A nanobody against a LuxR family regulator

A proline sits on a strand of the target, its ring offering a small nonpolar surface between an arginine-bearing helix and a glutamine-rich stretch. The protein is a two-component LuxR family transcriptional regulator from Pirellulaceae, and the binder is a nanobody. All structures and binding outcomes here come from computation, and none has been measured.

Target sequence: MNAQIQSIVYVVDDDDVVLRAVVRCLEQVGHHVVPFRSAEDFLDQYQDNHVGCLVLDLCLTGMNGHRLQEELRERDICIPILFMSGHASIQDATQSFRMGAVDFLEKPLDIECLKRRVAAAIEKDRSRRKKKRRLDEIGRLIDGLTDREREIMRLVVDGMATKKIAHQLDISPKTVEVHRSNITKRMCVESVAQLVGMVTEYRLANES

Starting nanobody: EVQLVESGGGLVQAGGSLRLSCVASGIDIKGKFMAWYRQPPGNERDWVATITGDFTLYADSVKGRFTVSRDNAKNTLYLQMNSLEPEDTATYYCWDPIRSIWGQGTLVTVSS

In silico complex, binder last:
């Protein structure tokens, strides 16, 4: 029988009572919880290699919770953050969400609420990581095309007919068809429709 | 190469004691998160104990009977198990979740 740890809940709080409560409640329902007593200790040990979420006390000694959130953003770490605070202001909650937090919990923690919010955050991270892997793969396939192939791919995805592509690039329609065949092969798709769908997904994810 | 090797399991009568060891190689476990899990026969792995720095925590089923500790000089994690009950029968594993490394396990059998 195999046991797999599929997700990790990281908890950062300098209050040992909170850490003990979170570890107890979440481990009992099958989450693996990794507690840290400081933001610095979390940063020193964290590796971005598991689906999970970060339950983060806002008011830490040393590096506080908003500062940790900003540091993670600067490192391009997109783990979902659920803040917790005993003295939350509307201002603190608003800043947390503006910076990308997925939730904000008031202490003392409602254990059943924590379980639900952690589960939701983990599923958000799972979906995000799956989408990122797909987009990275598409990007690598595009980077594997020649400059000419990328140019023709852009025109095909934009809906330009083979004859017009041929005219615009001053090449034969047959040459365009050969390039289209090579592009679909190198992009690992079976049809132009699949190519358009794949590249459109990639373009939409990269729009600012 | 990182390895965790558990030892110290065996057969013991109810009410007895055992000390399990987990020797780490390829990494330094000083101050880092480490955990003990156990897998009863035919069941899934259950969390037993956690240590990070000087913070320790135990599952309710073992609290007061089991103690997790670490010897940094020997790079070894320990689980002292006292007042053993037949329900404690399981294969015991140490785990480093940050590097996703499990030990091979050591079997503990508690007879009535």
């Amino acid at each position: 029988m195999n046991a797999q740890i599929q997700s990790i809940v990281y908890v950062v709080d300098d209050d040992d009572v909170v850490l003990r409560a979170v570890v107890r409640c979440l481990e009992q329902v099958g989450h693996h919880v990794v507690p840290f007593r400081s933001a610095e200790d979390f940063l020193d040990q964290y590796q971005d290699n598991h689906v999970g979420c970060l339950v983060l006390d806002l008011c830490l000694t040393g590096m506080n919770g908003h500062r940790l959130q900003e540091e993670l953003r600067e490192r391009d770490i997109c783990i979902p953050i659920l803040f917790m605070s005993g003295h939350a202001s509307i201002q603190d909650a608003t800043q947390s969400f503006r910076m990308g937090a997925v939730d904000f919990l008031e202490k003392p923690l409602d254990i059943e609420c924590l379980k639900r919010r952690v589960a939701a955050a983990i599923e958000k991270d799972r979906s995000r990581r799956k989408k990122k892997r797909r987009l990275d793969e598409i990007g690598r396939l595009i980077d594997g095309l020649t400059d000419r192939e990328r140019e023709i791919m852009r025109l095909v995805v934009d809906g330009m007919a083979t004859k017009k592509i041929a005219h615009q690039l001053d090449i034969s329609p047959k040459t365009v068809e050969v390039h289209r065949s090579n592009i679909t092969k190198r992009m690992c798709v079976e049809s132009v429709a699949q190519l358009v769908g794949m590249v459109t997904e990639y373009r939409l994810a990269n729009e600012s | 190469e990182v390895q965790l090797v558990e030892s110290g399991g065996g057969l013991v009568q109810a009410g007895g004691s055992l000390r399990l060891s987990c020797v780490a190689s390829g990494i330094d476990i000083k101050g880092k998160f480490m955990a003990w899990y156990r897998q009863p026969p035919g069941n899934e792995r259950d969390w037993v104990a956690t240590i990070t720095g000087d913070f320790t925590l135990y599952a309710d089923s073992v609290k007061g009977r089991f103690t997790v500790s670490r010897d940094n000089a020997k790079n070894t994690l320990y689980l002292q198990m006292n007042s053993l009950e037949p329900e404690d029968t399981a294969t015991y594993y140490c785990w480093d979740p940050i590097r996703s490394i499990w030990g091979q396990g050591t079997l503990v059998t508690v007879s009535s």

Numbering runs sequentially along each chain, without an antibody scheme. That proline is the target's Pro35, and at the start the binder's Phe33 and Phe55 rest on it. Every swap is made in the binder, and each design is compared with the reference, the best design so far.

Problem. What happens when aspartate 54 to glutamine is tried in CDR2?

Solution. The modelled interaction gets much weaker. Asp54 forms a salt bridge with target Arg37, whereas the glutamine design cannot be placed with confidence. Losing the negative charge is a plausible cause, though the side chain also grows longer.

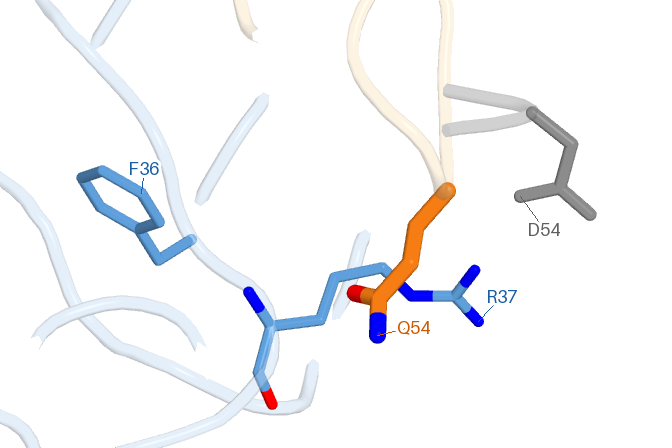
Aspartate 54 to glutamine, overlaid on the reference pose near target Phe36 and Arg37, with the old side chain gray, the new one orange and target residues blue. Throughout, dashed lines are the polar contacts of just the one model drawn; the text follows the consensus of the predictions, so the two can differ.

Problem. How does serine 100 to glycine, in CDR3, fare?

Solution. It is predicted to be neutral. Ser100 hydrogen bonds to target His50, which glycine only grazes, so that bond appears dispensable. The reference stays.

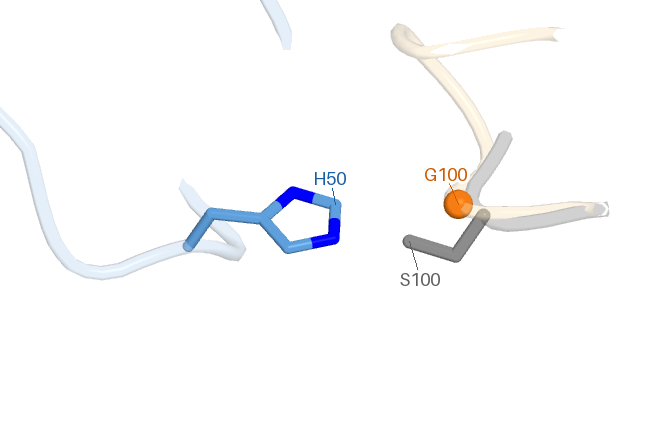
Serine 100 to glycine beside target His50.

Problem. What follows from combining aspartate 54 to asparagine, threonine 56 to tryptophan and serine 100 to glycine?

Solution. The set is predicted to be strongly deleterious. No reliable pose emerges to compare with the reference's bonds to target Arg37, Arg20 and His50. Glycine is tolerated alone, so suspicion falls on the CDR2 swaps, one removing a charge and the other adding bulk.

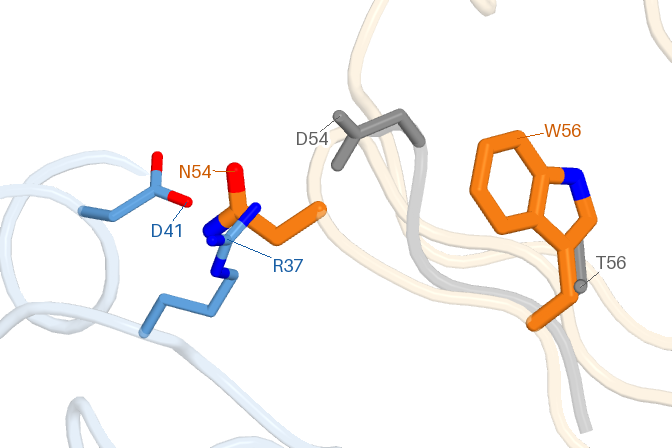
Aspartate 54 to asparagine and threonine 56 to tryptophan, overlaid on the reference pose near target Arg37 and Asp41.

Problem. What does isoleucine 98 to tyrosine do in CDR3?

Solution. The modelled interaction gets much stronger, and this design becomes the reference. Ile98 lies against target Gln45 and Gln47; tyrosine both packs against Gln47 and hydrogen bonds to it, suggesting that a polar tip suits this patch. Binder Trp95 and Trp102 also gain contact with target Val34 and His32, respectively. Binder Ser100 trades its His50 bond for a backbone-to-backbone bond with target Ile5, while Phe55 leaves target Pro35.

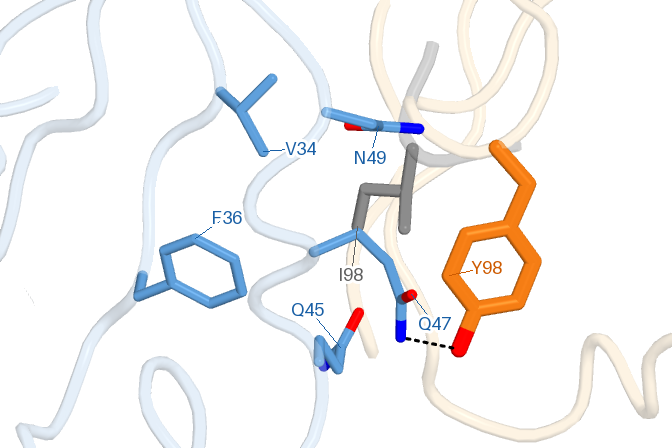
Isoleucine 98 to tyrosine among target Val34, Phe36, Gln45, Gln47 and Asn49.

Problem. What comes of phenylalanine 55 to lysine in CDR2?

Solution. The swap is predicted to be highly deleterious. Phe55 nestles among target Asp16, Leu19, Arg20 and Arg37, and with lysine the pose becomes uncertain. Lysine probably fails to replace the ring's broad packing surface, and it would bring positive charge near two arginines.

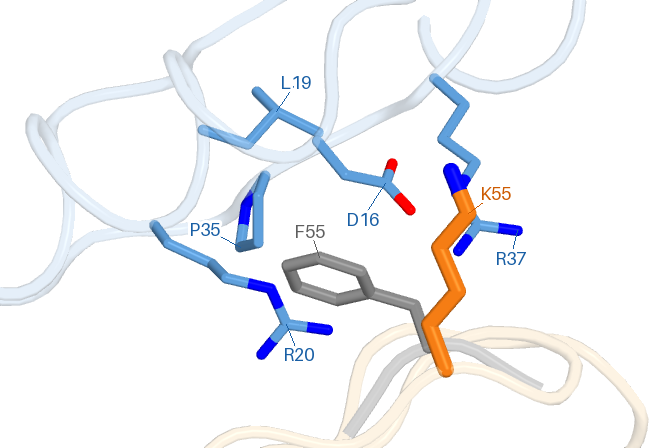
Phenylalanine 55 to lysine, overlaid on the reference pose near target Asp16, Leu19, Arg20, Pro35 and Arg37.

Problem. How does tyrosine 98 to arginine compare?

Solution. The modelled interaction gets stronger, and Arg98 is carried forward. Arginine keeps the packing against target Gln47 but loses tyrosine's hydrogen bond. The contacts do not explain the gain, though a flexible, polar side chain may suit these surroundings.

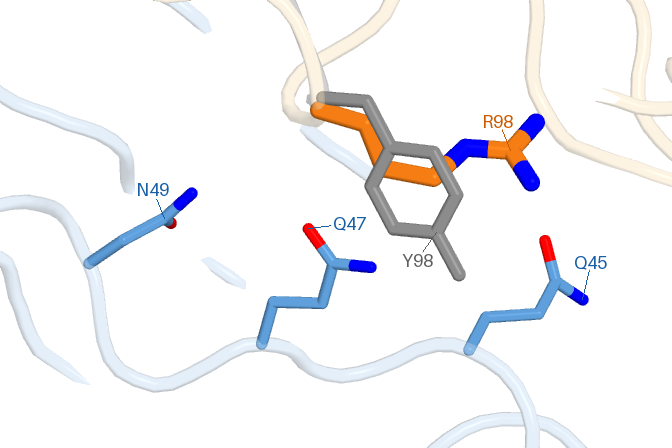
Tyrosine 98 to arginine near target Gln45, Gln47 and Asn49.

Problem. What is the effect of threonine 50 to alanine in CDR2?

Solution. A much weaker interaction is predicted. Thr50 rests on target Pro35, and the alanine design has no dependable pose. The shorter side chain may leave a gap against the proline ring.

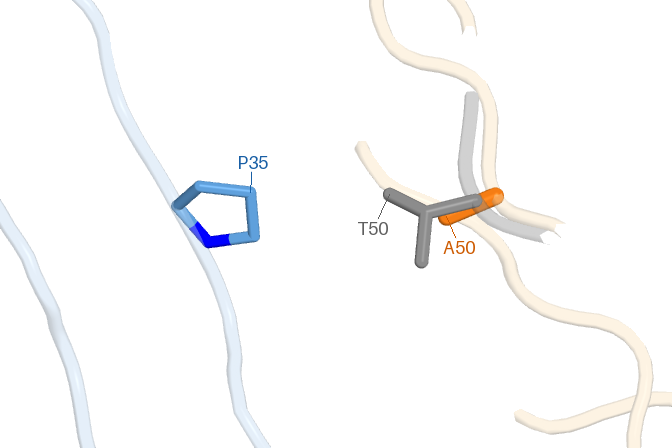
Threonine 50 to alanine, overlaid on the reference pose beside target Pro35.

Problem. What about threonine 50 to methionine, proline 97 to glutamine and serine 100 to glutamate together?

Solution. The combination is predicted to be strongly deleterious. The original residues meet target Pro35, Val34 and the Ile5 backbone, respectively, and the new design cannot be positioned reliably. Every replacement is longer, so crowding is possible, but no single swap can be blamed.

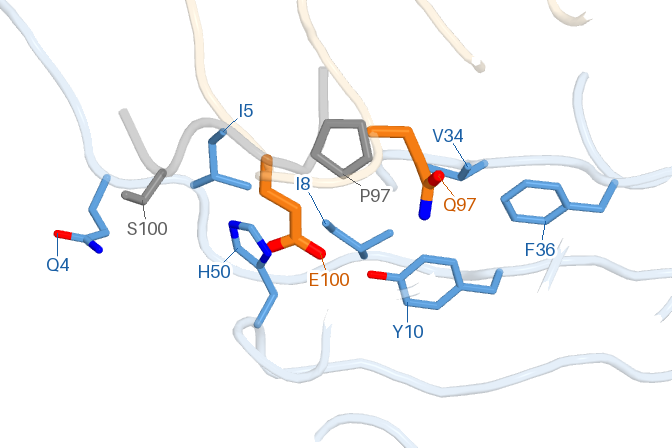
Serine 100 to glutamate and proline 97 to glutamine, overlaid on the reference pose near target Ile5, Ile8, Val34 and His50.

Problem. Where does leucine 57 to serine, in CDR2, lead?

Solution. The modelled interaction becomes far weaker. Leu57 leans on Arg20 and Val23 of the target helix, while serine yields no trustworthy pose. Serine probably gives up that packing without offering anything in exchange.

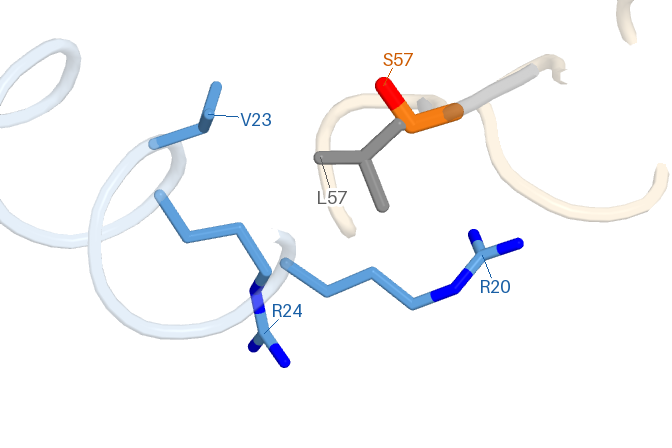
Leucine 57 to serine, overlaid on the reference pose near target Arg20, Val23 and Arg24.

Problem. What does serine 100 to methionine bring?

Solution. It is predicted to be very deleterious. Ser100 pairs its backbone with that of target Ile5, and with methionine the binder's placement is unresolved. Since glycine is tolerated in an earlier design, limited room is a reasonable inference.

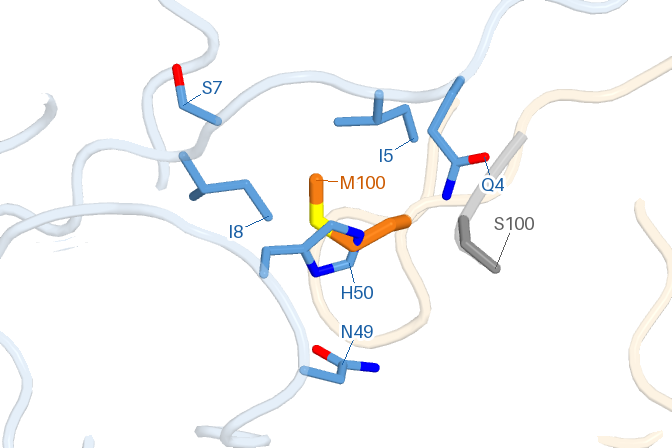
Serine 100 to methionine, overlaid on the reference pose near target Gln4, Ile5, Ile8 and His50.

Problem. How do glycine 31 to tyrosine, phenylalanine 55 to tyrosine and proline 97 to tyrosine, one in each CDR, fare together?

Solution. The modelled interaction gets much weaker. Tyr31, like the glycine, only brushes target Gln45. Tyr55 hydrogen bonds to target Asp16 but leaves Leu19 and Arg20. Tyr97 abandons target Val34 for Ile8, Tyr10 and His50, and bonds to the backbone of Gln45 and Gln47. Binder Thr56 and Ser100 lose their backbone bonds. The new contacts may come at the expense of the original fit, though the swaps cannot be separated.

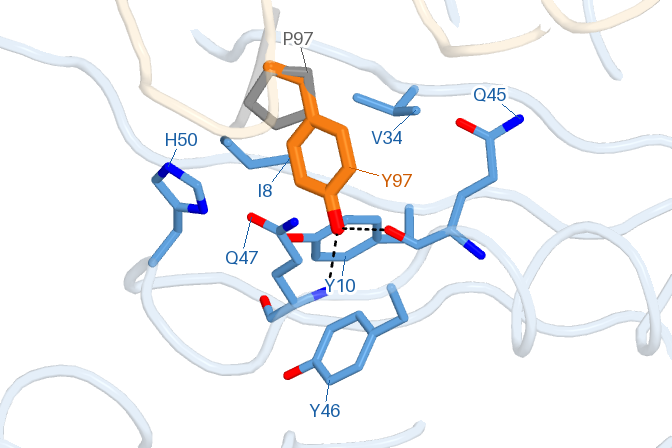
Proline 97 to tyrosine among target Ile8, Tyr10, Val34, Gln45, Gln47 and His50.

Problem. What is the result of arginine 98 to methionine?

Solution. A strongly deleterious effect is predicted. Arginine lies against target Gln47; methionine instead contacts Tyr10, Val34, Phe36 and Gln45, with a backbone hydrogen bond to Asn49. Binder Ser100 loses its bond to target Ile5. Added packing does not rescue the design, and the trend across isoleucine, tyrosine, arginine and methionine suggests a preference for a polar end.

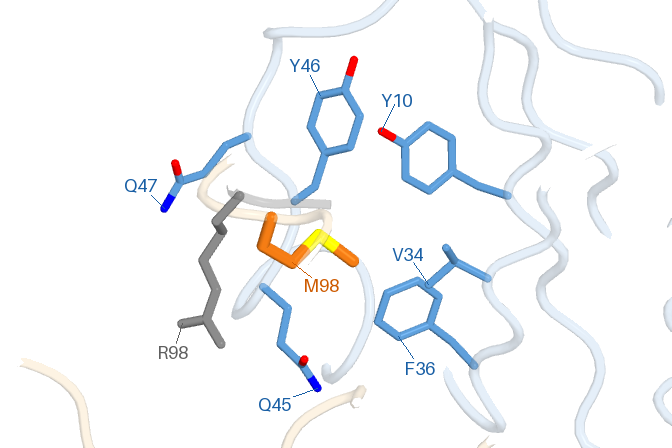
Arginine 98 to methionine among target Tyr10, Val34, Phe36, Gln45 and Gln47.

Problem. How does the binder respond to threonine 56 to alanine in CDR2?

Solution. The modelled interaction is essentially unchanged, and the reference stays. The hydrogen bond to target Arg20 uses the binder's backbone, so alanine keeps it. Binder Ser100 loses its bond to target Ile5 here too, suggesting that this loss alone costs little.

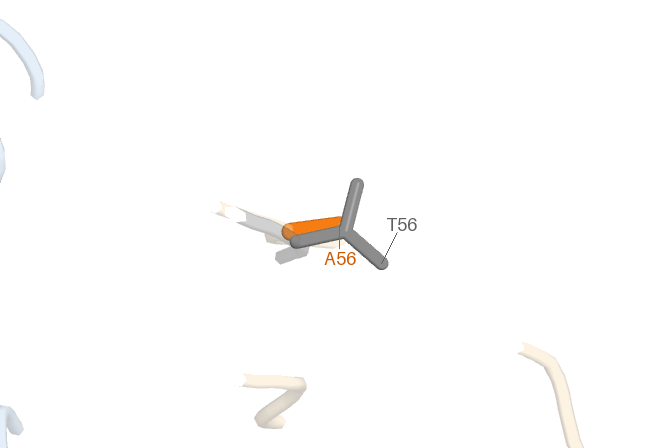
Threonine 56 to alanine, with no target residue near enough to be drawn.

Problem. What happens with aspartate 54 to glutamate?

Solution. The predicted interaction is far weaker. Glutamate keeps the charge but loses the salt bridge to target Arg37 and makes no lasting target contact, while binder Thr50 slips off target Pro35. Charge alone is apparently insufficient, and aspartate's shorter reach may matter too.

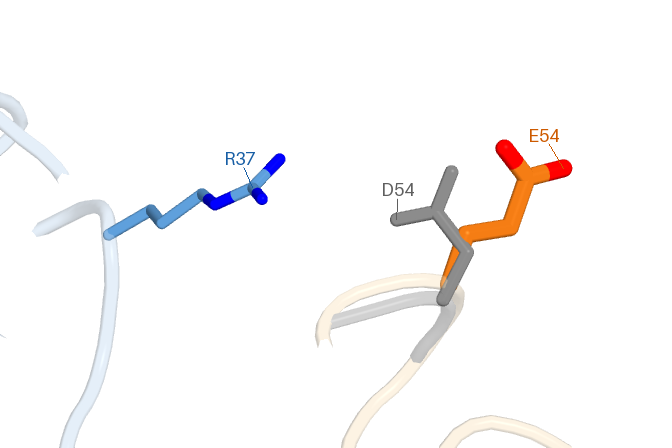
Aspartate 54 to glutamate beside target Arg37.

Problem. What do phenylalanine 33 to tyrosine in CDR1, with threonine 50 to isoleucine and threonine 52 to asparagine in CDR2, produce?

Solution. Together they are predicted to be neutral, and none is kept. Tyr33 retains the packing on target Val34 and Pro35 and adds a hydrogen bond to the Val33 backbone. Ile50, branched like threonine, still meets Pro35. Where Thr52 skims Pro35, Asn52 bonds to its backbone and to target Asp41 and Gln45. The new bonds may merely repay the cost of displacing water.

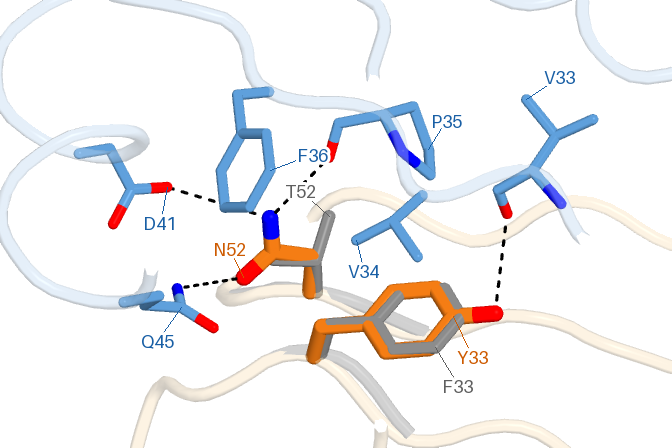
Phenylalanine 33 to tyrosine and threonine 52 to asparagine near target Val33, Pro35, Asp41 and Gln45.

Problem. What does threonine 52 to proline do?

Solution. It makes the modelled interaction much weaker. Proline sits more fully on target Pro35 than threonine does, but binder Phe55 loses target Arg20 and Ser100 loses its Ile5 bond. Proline's constrained backbone may distort CDR2.

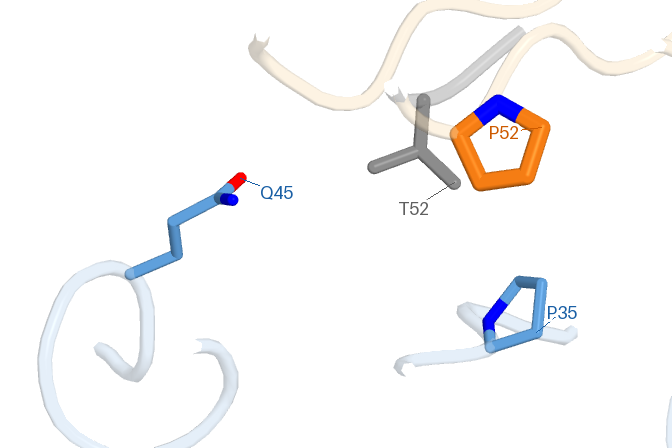
Threonine 52 to proline near target Pro35 and Gln45.

Problem. How does the combination of phenylalanine 33 to tryptophan, arginine 98 to tyrosine and isoleucine 101 to threonine perform?

Solution. It is predicted to be heavily deleterious. Trp33 keeps the contacts with target Val34, Pro35 and Gln45. Tyr98 packs against target Gln47 and Gln45 and bonds to the latter's backbone, while Thr101 grazes less of the target's N-terminus than isoleucine does. Binder Phe55 and Thr56 both lose target Arg20. Tyrosine already trails arginine at position 98, but each swap's share is unknown.

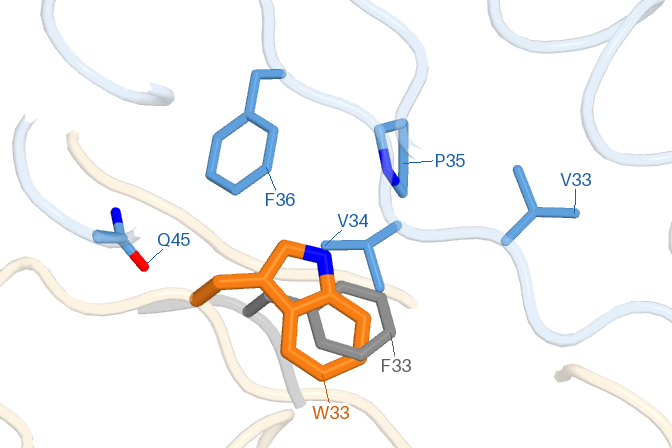
Phenylalanine 33 to tryptophan near target Val33, Val34, Pro35, Phe36 and Gln45.

Problem. What follows from leucine 57 to aspartate, tyrosine 58 to threonine and proline 97 to alanine?

Solution. The modelled interaction gets stronger, and all three swaps enter the reference. Asp57 gives up leucine's contact with target Val23 but still lies against Arg20, forming salt bridges with Arg20 and Arg24. Thr58 grazes target Arg24, where tyrosine has no steady contact, and Ala97 keeps proline's contact with target Val34. Binder Thr52 and Phe55 engage target Pro35, while Tyr37 loses its bond to target His32 and Arg98 leaves target Gln47. Charge pairing, which serine cannot offer at position 57, is an attractive explanation, but no design isolates it.

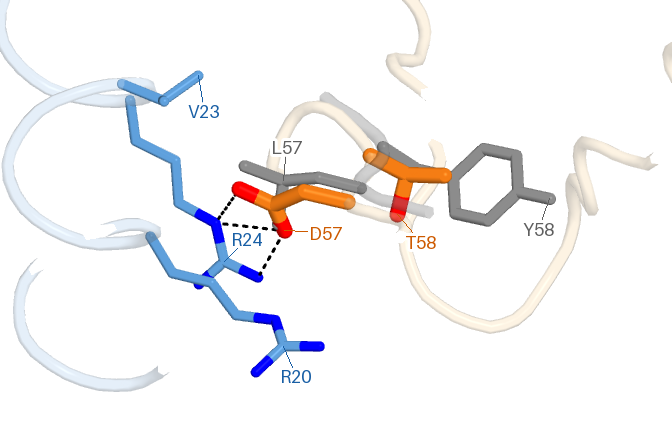
Leucine 57 to aspartate and tyrosine 58 to threonine near target Arg20, Val23 and Arg24.

This design is the best overall. It differs from the start by Asp57, Thr58, Ala97 and Arg98, and its predicted interaction is much stronger, with a confidently modelled interface.

Final nanobody: EVQLVESGGGLVQAGGSLRLSCVASGIDIKGKFMAWYRQPPGNERDWVATITGDFTDTADSVKGRFTVSRDNAKNTLYLQMNSLEPEDTATYYCWDARRSIWGQGTLVTVSS

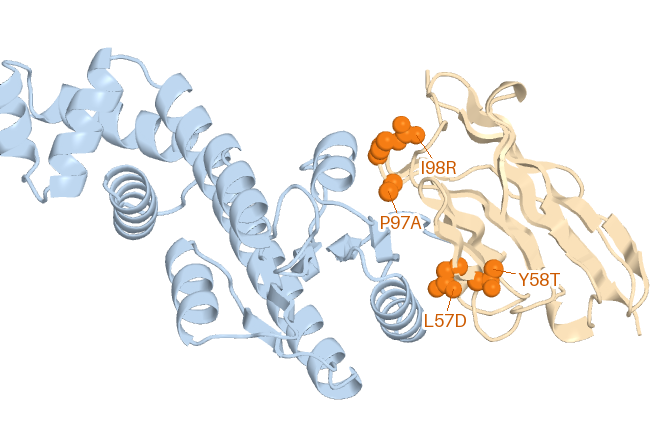
The whole final complex, with the target pale blue, the binder pale orange and side chains that differ from the start shown as orange spheres.

What, then, does this target want? Around its Val34 and Pro35, the predictions favor close packing from binder Phe33, a branched residue at 50, Phe55 and a compact residue at 97. Binder Trp95 and Trp102 cover target Ile5 and His32, and framework Tyr37 and Trp47 meet the helix, although none of these four is varied here.

Facing the target's Arg20 and Arg24, the favored design carries Asp57 alongside the original Asp60. The predictions also favor retaining Asp54, even though its bridge to target Arg37 is not among the final steady contacts. Near target Gln45 and Gln47, they favor a long, polar-tipped residue at binder position 98, with arginine ahead of tyrosine.

Small side chains appear sufficient at binder positions 56 and 100. The predictions argue against alanine at 50, proline at 52, glutamine or glutamate at 54, lysine at 55, serine at 57 and methionine at 98 or 100, and against assuming that extra contacts mean a better fit.